Fitting a nanobody to the PH domain of IRS-1

A protein surface that mixes aromatic rings with charged side chains poses an awkward problem. A binder gains from covering the rings, but every polar group it buries along the way loses water and needs a new partner. The site here, on the PH domain of rat insulin receptor substrate 1, is such a surface: strands bearing aromatic and polar residues, bordered by loops with both acids and bases.

Target sequence: DVRKVGYLRKPKSMHKRFFVLRAASEAGGPARLEYYENEKKWRHKSSAPKRSIPLESCFNINKRADSKNKHLVALYTRDEHFAIAADSEAEQDSWYQALLQLHN

Starting nanobody: QVQLQESGGGLVQAGGSLRLSCAASGSISSIDYAGWYRQAPGKEREFVAAIVDGGITGYADSVKGRFTISRDNAKNTVYLQMNSLKPEDTAVYYCAVSLSSNPVNRYWGQGTQVTVSS

Co-folded model of the target and the binder:
């Protein structure tokens, strides 16, 4: 069910986290964006993600930018909005398109 | 510096309507995100409605069909039209806004009381 993985930054702290995008599956539940402290934590079979954001809770996903973060993808959810910061336009677009594919 | 001023709260009987406003001042950039949240005594603040740049909206299940969020970009003002009000809607309502110049930061208003009597 894994569709995309990689390191991205959380915009305010700029901490790198290992993100995992999962498609919906009977065993795994709805499509979701998860992150772990690092890749090792993800590979450790007893580890749970630090956060799991169901894509069905998002009413909008879009690309954003400001003077500090040029390549954001914002996920607007019912609880809070969430953003990921990529290091390049290509990386931003790749994550944005993958998220849209599973969100629609 | 951005300041948010909520208005339009008050006391209303069940079944009635209120329109809340949230005016942003001190900002030149457009609103990227605006949301309404509410907090009843002894409960956590909860999401009510949001509107993002481009006009896409989202609502909490408890208010769908009764509440409508909208905005006036020329006035940098966000509205919440609340119809068919119920006693359960009684809370302090807060607006939260992010600007296109810094979309990862939110500014919060001071809140406006809505009281719905049965």
């Amino acid at each position: 069910d894994v569709r995309k993985v990689g390191y991205l930054r959380k915009p305010k702290s700029m901490h790198k986290r290992f993100f995992v995008l999962r498609a919906a599956s009977e065993a795994g539940g709805p499509a979701r964006l998860e992150y772990y402290e690092n890749e090792k934590k993800w590979r450790h079979k007893s580890s749970a993600p630090k956060r799991s954001i169901p894509l069905e809770s998002c009413f909008n996903i879009n690309k954003r930018a400001d003077s500090k973060n040029k390549h954001l993808v914002a996920l607007y959810t019912r609880d809070e909005h969430f953003a990921i910061a990529a290091d390049s336009e290509a990386e931003q677009d790749s994550w944005y398109q993958a998220l849209l594919q599973l969100h629609n | 510096q951005v300041q948010l001023q909520e208005s339009g709260g008050g006391l209303v009987q069940a079944g009635g309507s209120l329109r809340l406003s949230c005016a942003a001042s001190g900002s030149i950039s457009s609103i990227d995100y605006a949301g309404w949240y509410r907090q009843a005594p002894g409960k956590e603040r909860e999401f009510v409605a949001a509107i993002v740049d481009g006009g896409i909206t989202g609502y909490a299940d408890s208010v769908k069909g009764r509440f409508t969020i909208s905005r006036d970009n020329a006035k940098n003002t966000v509205y919440l039209q609340m119809n068919s009000l119920k006693p359960e809607d009684t809370a302090v309502y807060y607006c939260a806004v992010s600007l296109s110049s810094n979309p990862v930061n939110r500014y919060w208003g001071q809140g406006t009381q809505v009281t719905v009597s049965s």

All structures are models, and computation, not experiment, decides whether an edit helps, hurts or leaves binding alone. Numbering runs sequentially along each chain and follows no antibody scheme. Each design is made from, and compared with, the best nanobody so far, called the template.

The first design is T57Q+S101N+P103H. In the nanobody, T57 grazes target F59, while in CDR3, S101 brushes target D66 and P103 rests against it. Predicted binding is about the same, so the template stays. H103 reaches target R64, D66 and L72 and makes hydrogen bonds involving backbone atoms, but the extra contacts bring no net gain.

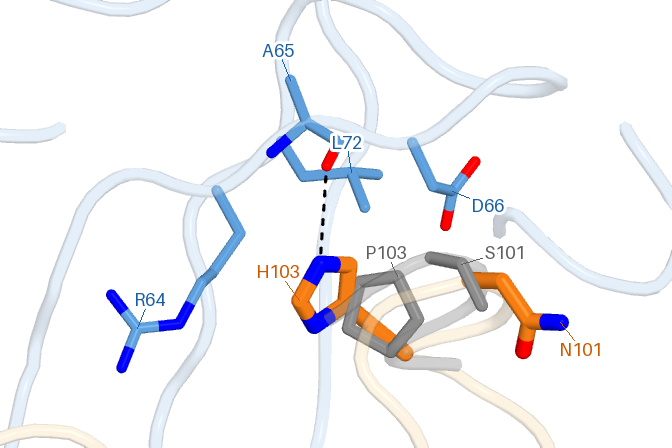
P103H and S101N near target R64, D66 and L72, with old side chains gray, new ones orange and target residues blue. Dashes in these pictures mark polar contacts in a single prediction; the discussion ignores those that don't recur across predictions.

Next is D32Y, in CDR1. The aspartate forms a salt bridge with target R64 and a hydrogen bond with target Y76. The design is predicted to bind far worse, and no reliable pose emerges. Lost charge, added bulk or both could be responsible.

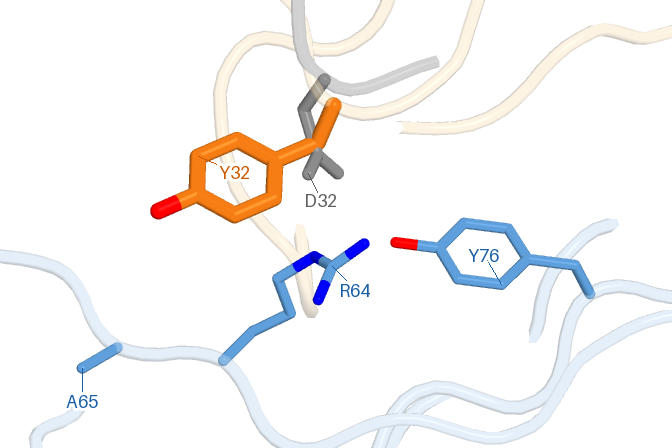
D32Y laid onto the template's pose, with target R64, A65 and Y76.

S98M lengthens a CDR3 serine that just reaches target H81. This edit is predicted to destabilize the complex. The nanobody's placement becomes uncertain, perhaps because there is little room here for a long side chain.

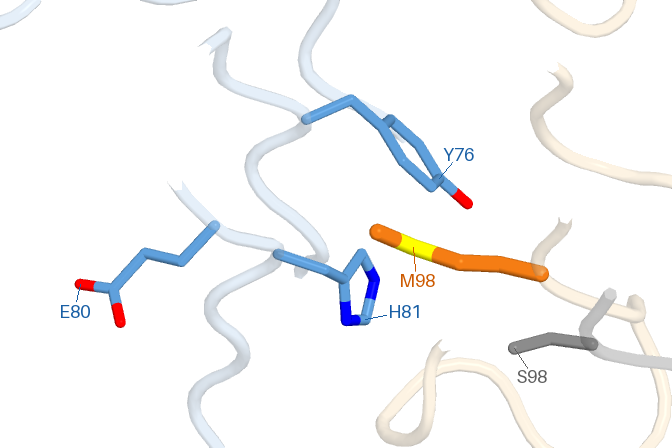
S98M beside target Y76, E80 and H81.

Y33M+P103N+R106T replaces a tyrosine lying against target Y76 and H81, the proline on target D66, and an arginine skimming target E80 and H81. Predicted binding is far worse. There is no dependable pose to inspect, so the loss of aromatic packing is only one possible cause.

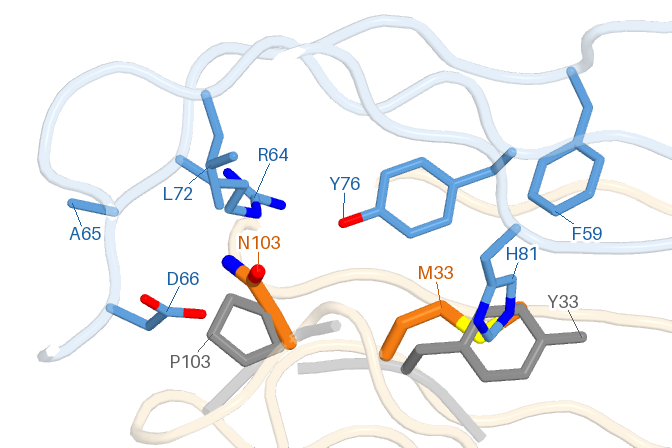
P103N and Y33M amid target F59, D66, Y76 and H81.

D32N+V52I+S98R neutralizes the partner of target R64, enlarges a CDR2 valine touching target N60 and Y76, and changes the serine near target H81. The combination is predicted to destabilize the complex severely, and its geometry is unresolved. Crowding at position 98 would fit the methionine result, though any of the edits may contribute.

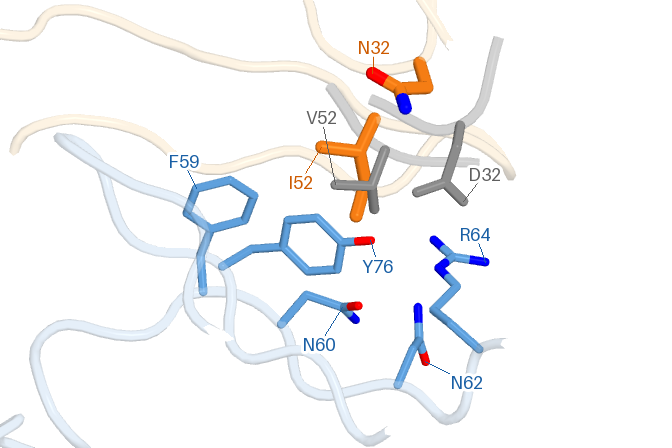
V52I and D32N with target F59, N60, R64 and Y76.

In D32L+N102D+V104I, the aspartate paired with target R64 becomes leucine, an asparagine grazing target D66 becomes an acid, and a valine on target P11 gains a carbon. This design is predicted to bind better and becomes the template. L32 lies against R64, which now forms a salt bridge with the nanobody's D53, and I104 keeps the P11 contact. Position 32 evidently need not be charged, perhaps because another acid can take over. D102 sits close to the like charge of target D66, so the gain may come despite that edit.

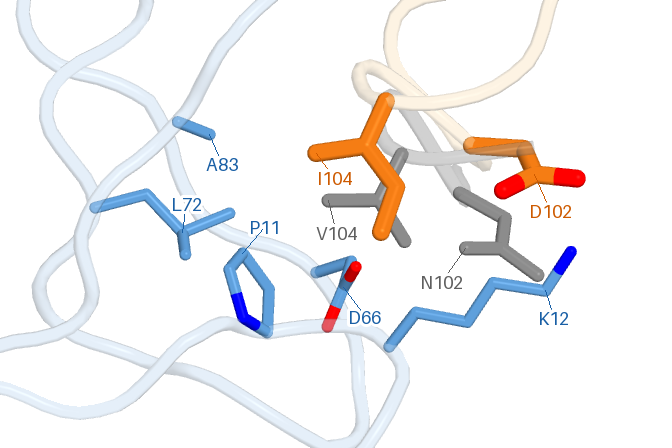
V104I and N102D near target P11, K12, D66 and A83.

G55V+S98A+S101D alters a glycine with no steady target contact, a serine that now hydrogen bonds to target H81, and a serine at the edge of target D66. Together the edits are predicted to stabilize the complex, and all are carried forward. V55 finds no lasting partner, while A98 only brushes H81 and D101 only brushes D66. These contacts do not explain the gain, but position 98 can apparently do without its hydroxyl.

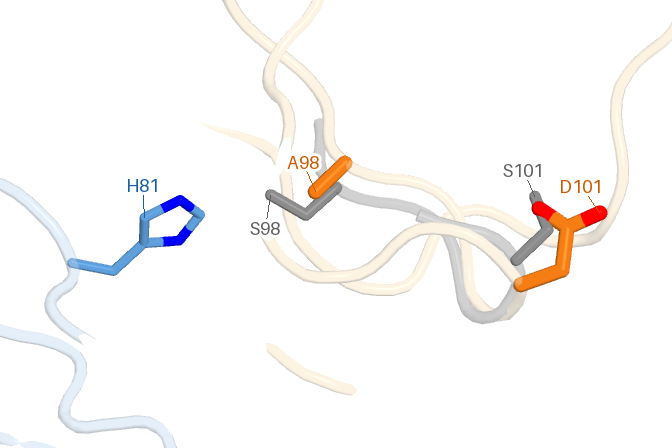
S98A and S101D, shown with target H81.

V52M+I104E+N105E follows. In the template, V52 touches target F59 and Y76, I104 nestles among target P11, K12 and L72, and N105 just meets K12. The prediction is much worse binding, with no trustworthy pose. Acids might seem suited to a nearby lysine, but placing glutamate in the largely nonpolar spot held by I104 probably carries a high cost in lost hydration.

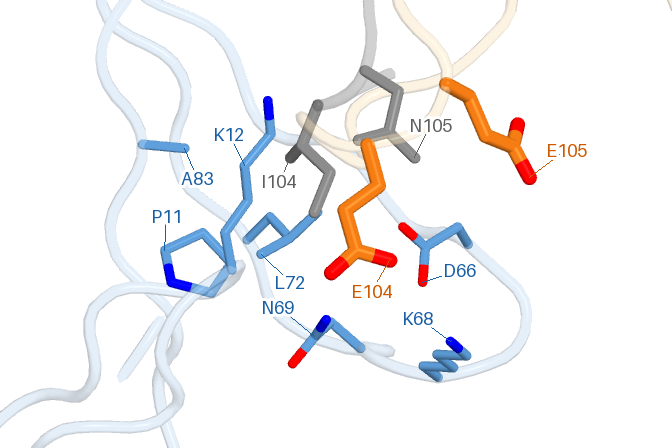
I104E and N105E laid onto the template's pose, with target P11, K12, D66 and L72.

D53N turns the nanobody's acid that pairs with target R64 into an amide of nearly the same shape. It is predicted to bind far worse. N53 still hydrogen bonds to R64, but the salt bridge is gone. With so little else altered, this is good reason to think the charge itself matters.

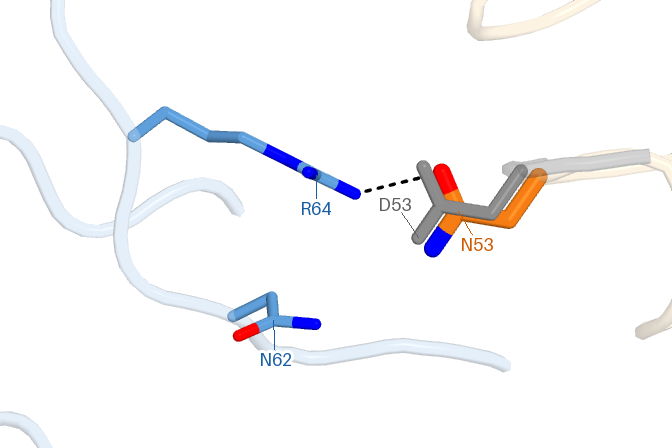
D53N beside target N62 and R64.

V52I, now on its own, adds a carbon to the valine against target F59 and Y76. The edit is predicted to destabilize the complex. I52 keeps both contacts and adds target N60, while the nanobody's I56 loses its hold on N60. The larger side chain may simply displace a neighbor.

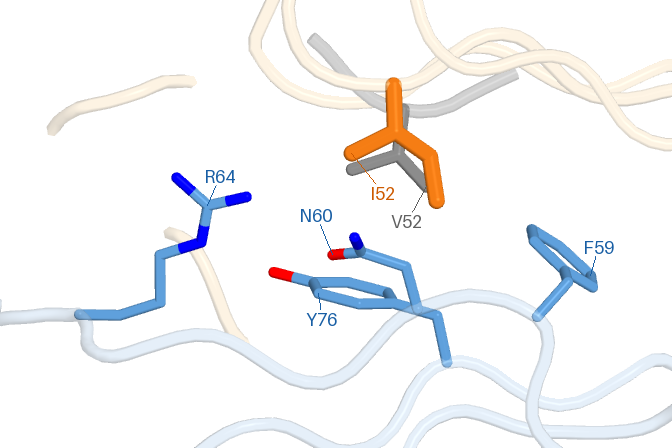
V52I among target F59, N60, R64 and Y76.

Y33F removes the hydroxyl from the CDR1 ring that rests on target Y76 and H81. Predicted binding improves, and this becomes the template. F33 keeps both partners and adds target F59, while the nanobody's framework residue Y37 settles against target R78 and hydrogen bonds to its backbone. A plain ring probably suits this aromatic patch because it has no hydroxyl to accommodate.

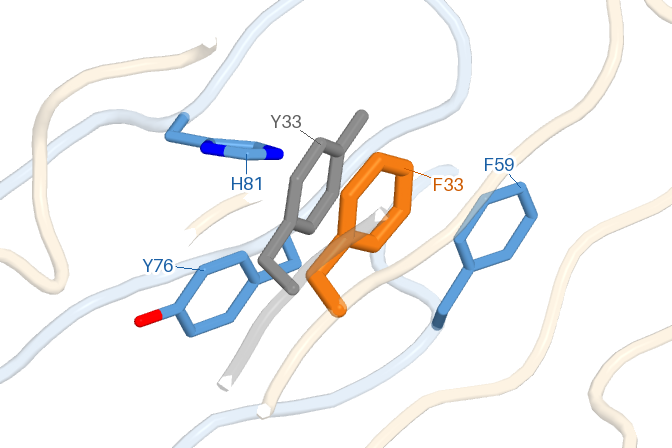
Y33F with target F59, Y76 and H81.

F33W+D53Y+T57P enlarges that ring, replaces the aspartate bonded to target N60 and R64, and puts proline in place of a threonine now resting on target F59. The design is predicted to bind much worse. W33 retains the same aromatic partners, but neither Y53 nor P57 holds a steady contact. Given the D53N result, the missing salt bridge is a likely contributor.

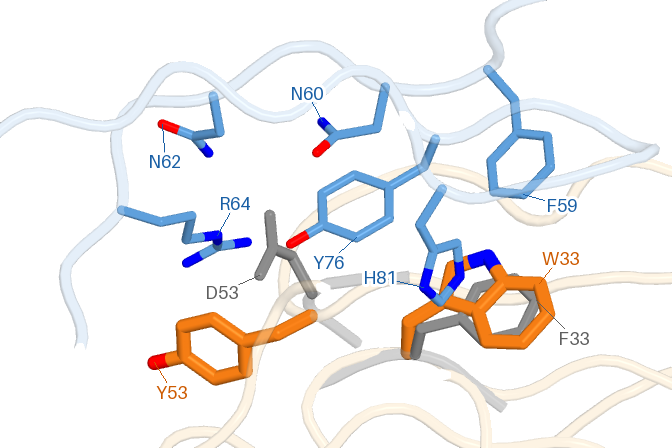
F33W and D53Y near target F59, N60, R64, Y76 and H81.

I104Y puts a ring where isoleucine meets target P11, K12 and A83. This is predicted to destabilize the complex greatly. Y104 touches the same residues, but in CDR1, L32 loses target R64 and F33 loses target Y76. The bulkier side chain seems to shift the nanobody at the expense of packing elsewhere.

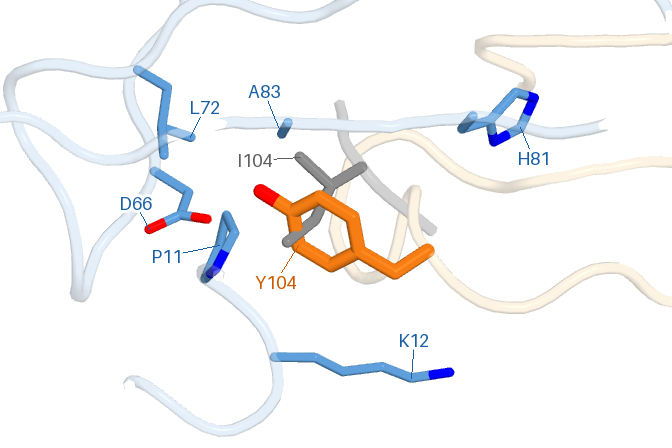
I104Y beside target P11, K12 and A83.

F33Y+I104L+N105Y restores the hydroxyl at the aromatic patch, moves the branch of the side chain on target P11, K12 and A83, and replaces an asparagine that now hydrogen bonds to K12. Far worse binding is predicted. Y33 loses target F59, L104 trades K12 for target L72, and Y105 only grazes K12. Undoing Y33F probably costs something, and the lost hydrogen bond may too. The effect of leucine cannot be separated out.

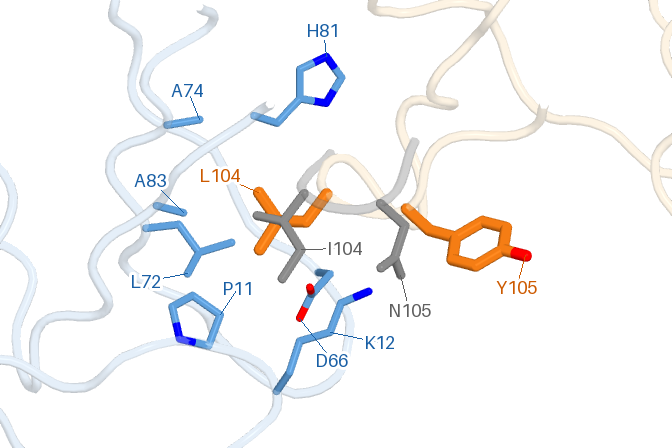
I104L and N105Y with target P11, K12, L72 and A83.

A98F swaps the alanine at the fringe of target H81 for a ring. The result is predicted to bind worse. F98 does press against target Y76 and H81, but I104 loses target K12 and A83, and R106 loses a hydrogen bond to the backbone of target T77. Bulk here may push CDR3 out of position, which would also fit S98M.

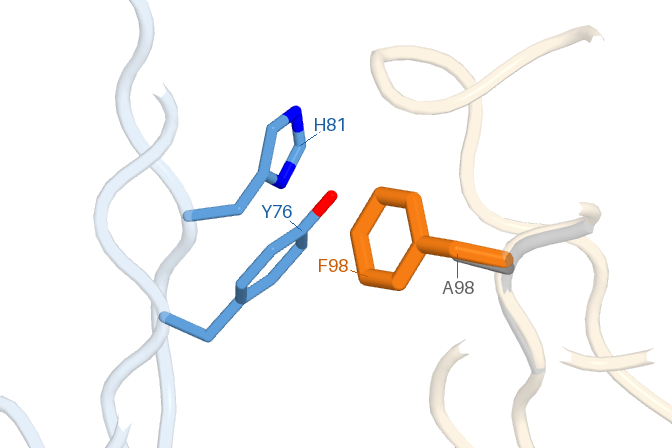
A98F next to target Y76 and H81.

R106N shortens an arginine that, in this template, lies along target E80 and H81 and hydrogen bonds to H81 and the backbone of target T77 and R78. The edit is predicted to destabilize the complex. N106 keeps only the bond to H81, and Y37 lets go of target R78. Asparagine presumably lacks the reach and positive charge that suit this acid-bearing loop.

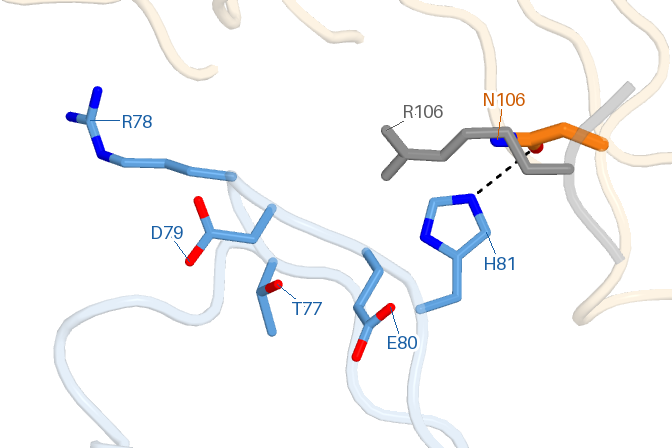
R106N along target T77, R78, D79, E80 and H81.

L32E+P103R+R106A removes the same arginine, along with the leucine on target R64 and Y76 and a proline that now touches target R64 and A65 and bonds through its backbone to Y76. Predicted binding falls sharply, and no convincing pose remains. Losing the R106 bonds and bringing a positive charge toward R64 are both plausible causes.

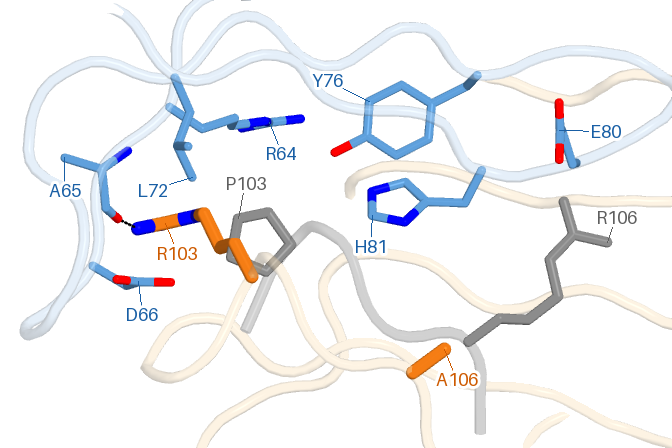
P103R and R106A with target R64, A65, Y76, E80 and H81.

F33G+V52R+N105D deletes the ring on target F59, Y76 and H81, and introduces charges at the valine on target N60 and the asparagine bonded to target K12. This design is predicted to bind far worse and cannot be placed with confidence. Glycine likely leaves the aromatic patch uncovered, and R52 may repel target R64.

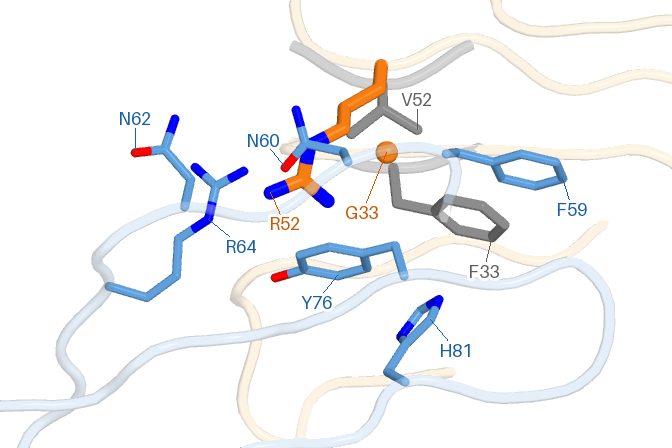
V52R and F33G laid onto the template's pose, with target F59, N60, R64 and Y76.

The best design overall is the template that Y33F produced. It carries D32L+Y33F+G55V+S98A+S101D+N102D+V104I, has a confidently modelled interface, and is predicted to bind far better than the starting nanobody.

Final sequence: QVQLQESGGGLVQAGGSLRLSCAASGSISSILFAGWYRQAPGKEREFVAAIVDGVITGYADSVKGRFTISRDNAKNTVYLQMNSLKPEDTAVYYCAVALSDDPINRYWGQGTQVTVSS

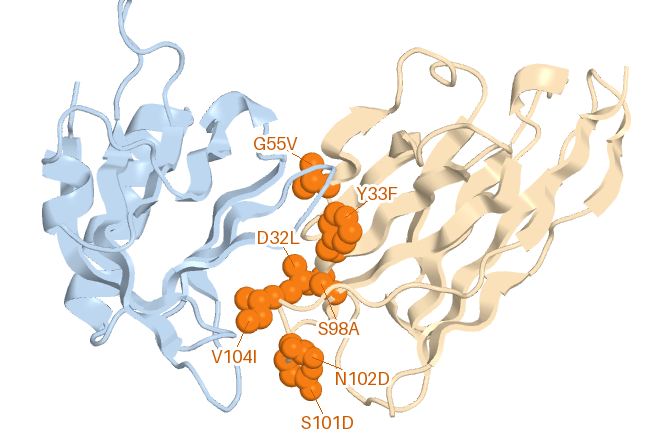
The whole final complex, with the target pale blue, the nanobody pale orange and side chains that differ from the start as orange spheres.

For this target, the predictions favor a snug nonpolar center with well-placed charges around it. Phenylalanine at nanobody position 33 covers target F59, Y76 and H81, while the nanobody's F47, A50 and T57 also meet F59 and its Y37 holds target R78. Aspartate at 53 pairs with target R64, and arginine at 106 spans the target segment from T77 to H81. Isoleucine at 104 fits against target P11, K12 and A83. Leucine at 32, proline at 103 and asparagine at 105 complete the interface, although the evidence for them comes from combined edits.

The predictions disfavor neutralizing position 53, shortening 106, putting tyrosine at 32 or 104, and growing beyond valine at 52 or a small residue at 98. At 52 and 98, a larger side chain can win a local contact while others are lost, so an edit is best judged by what happens across the whole interface.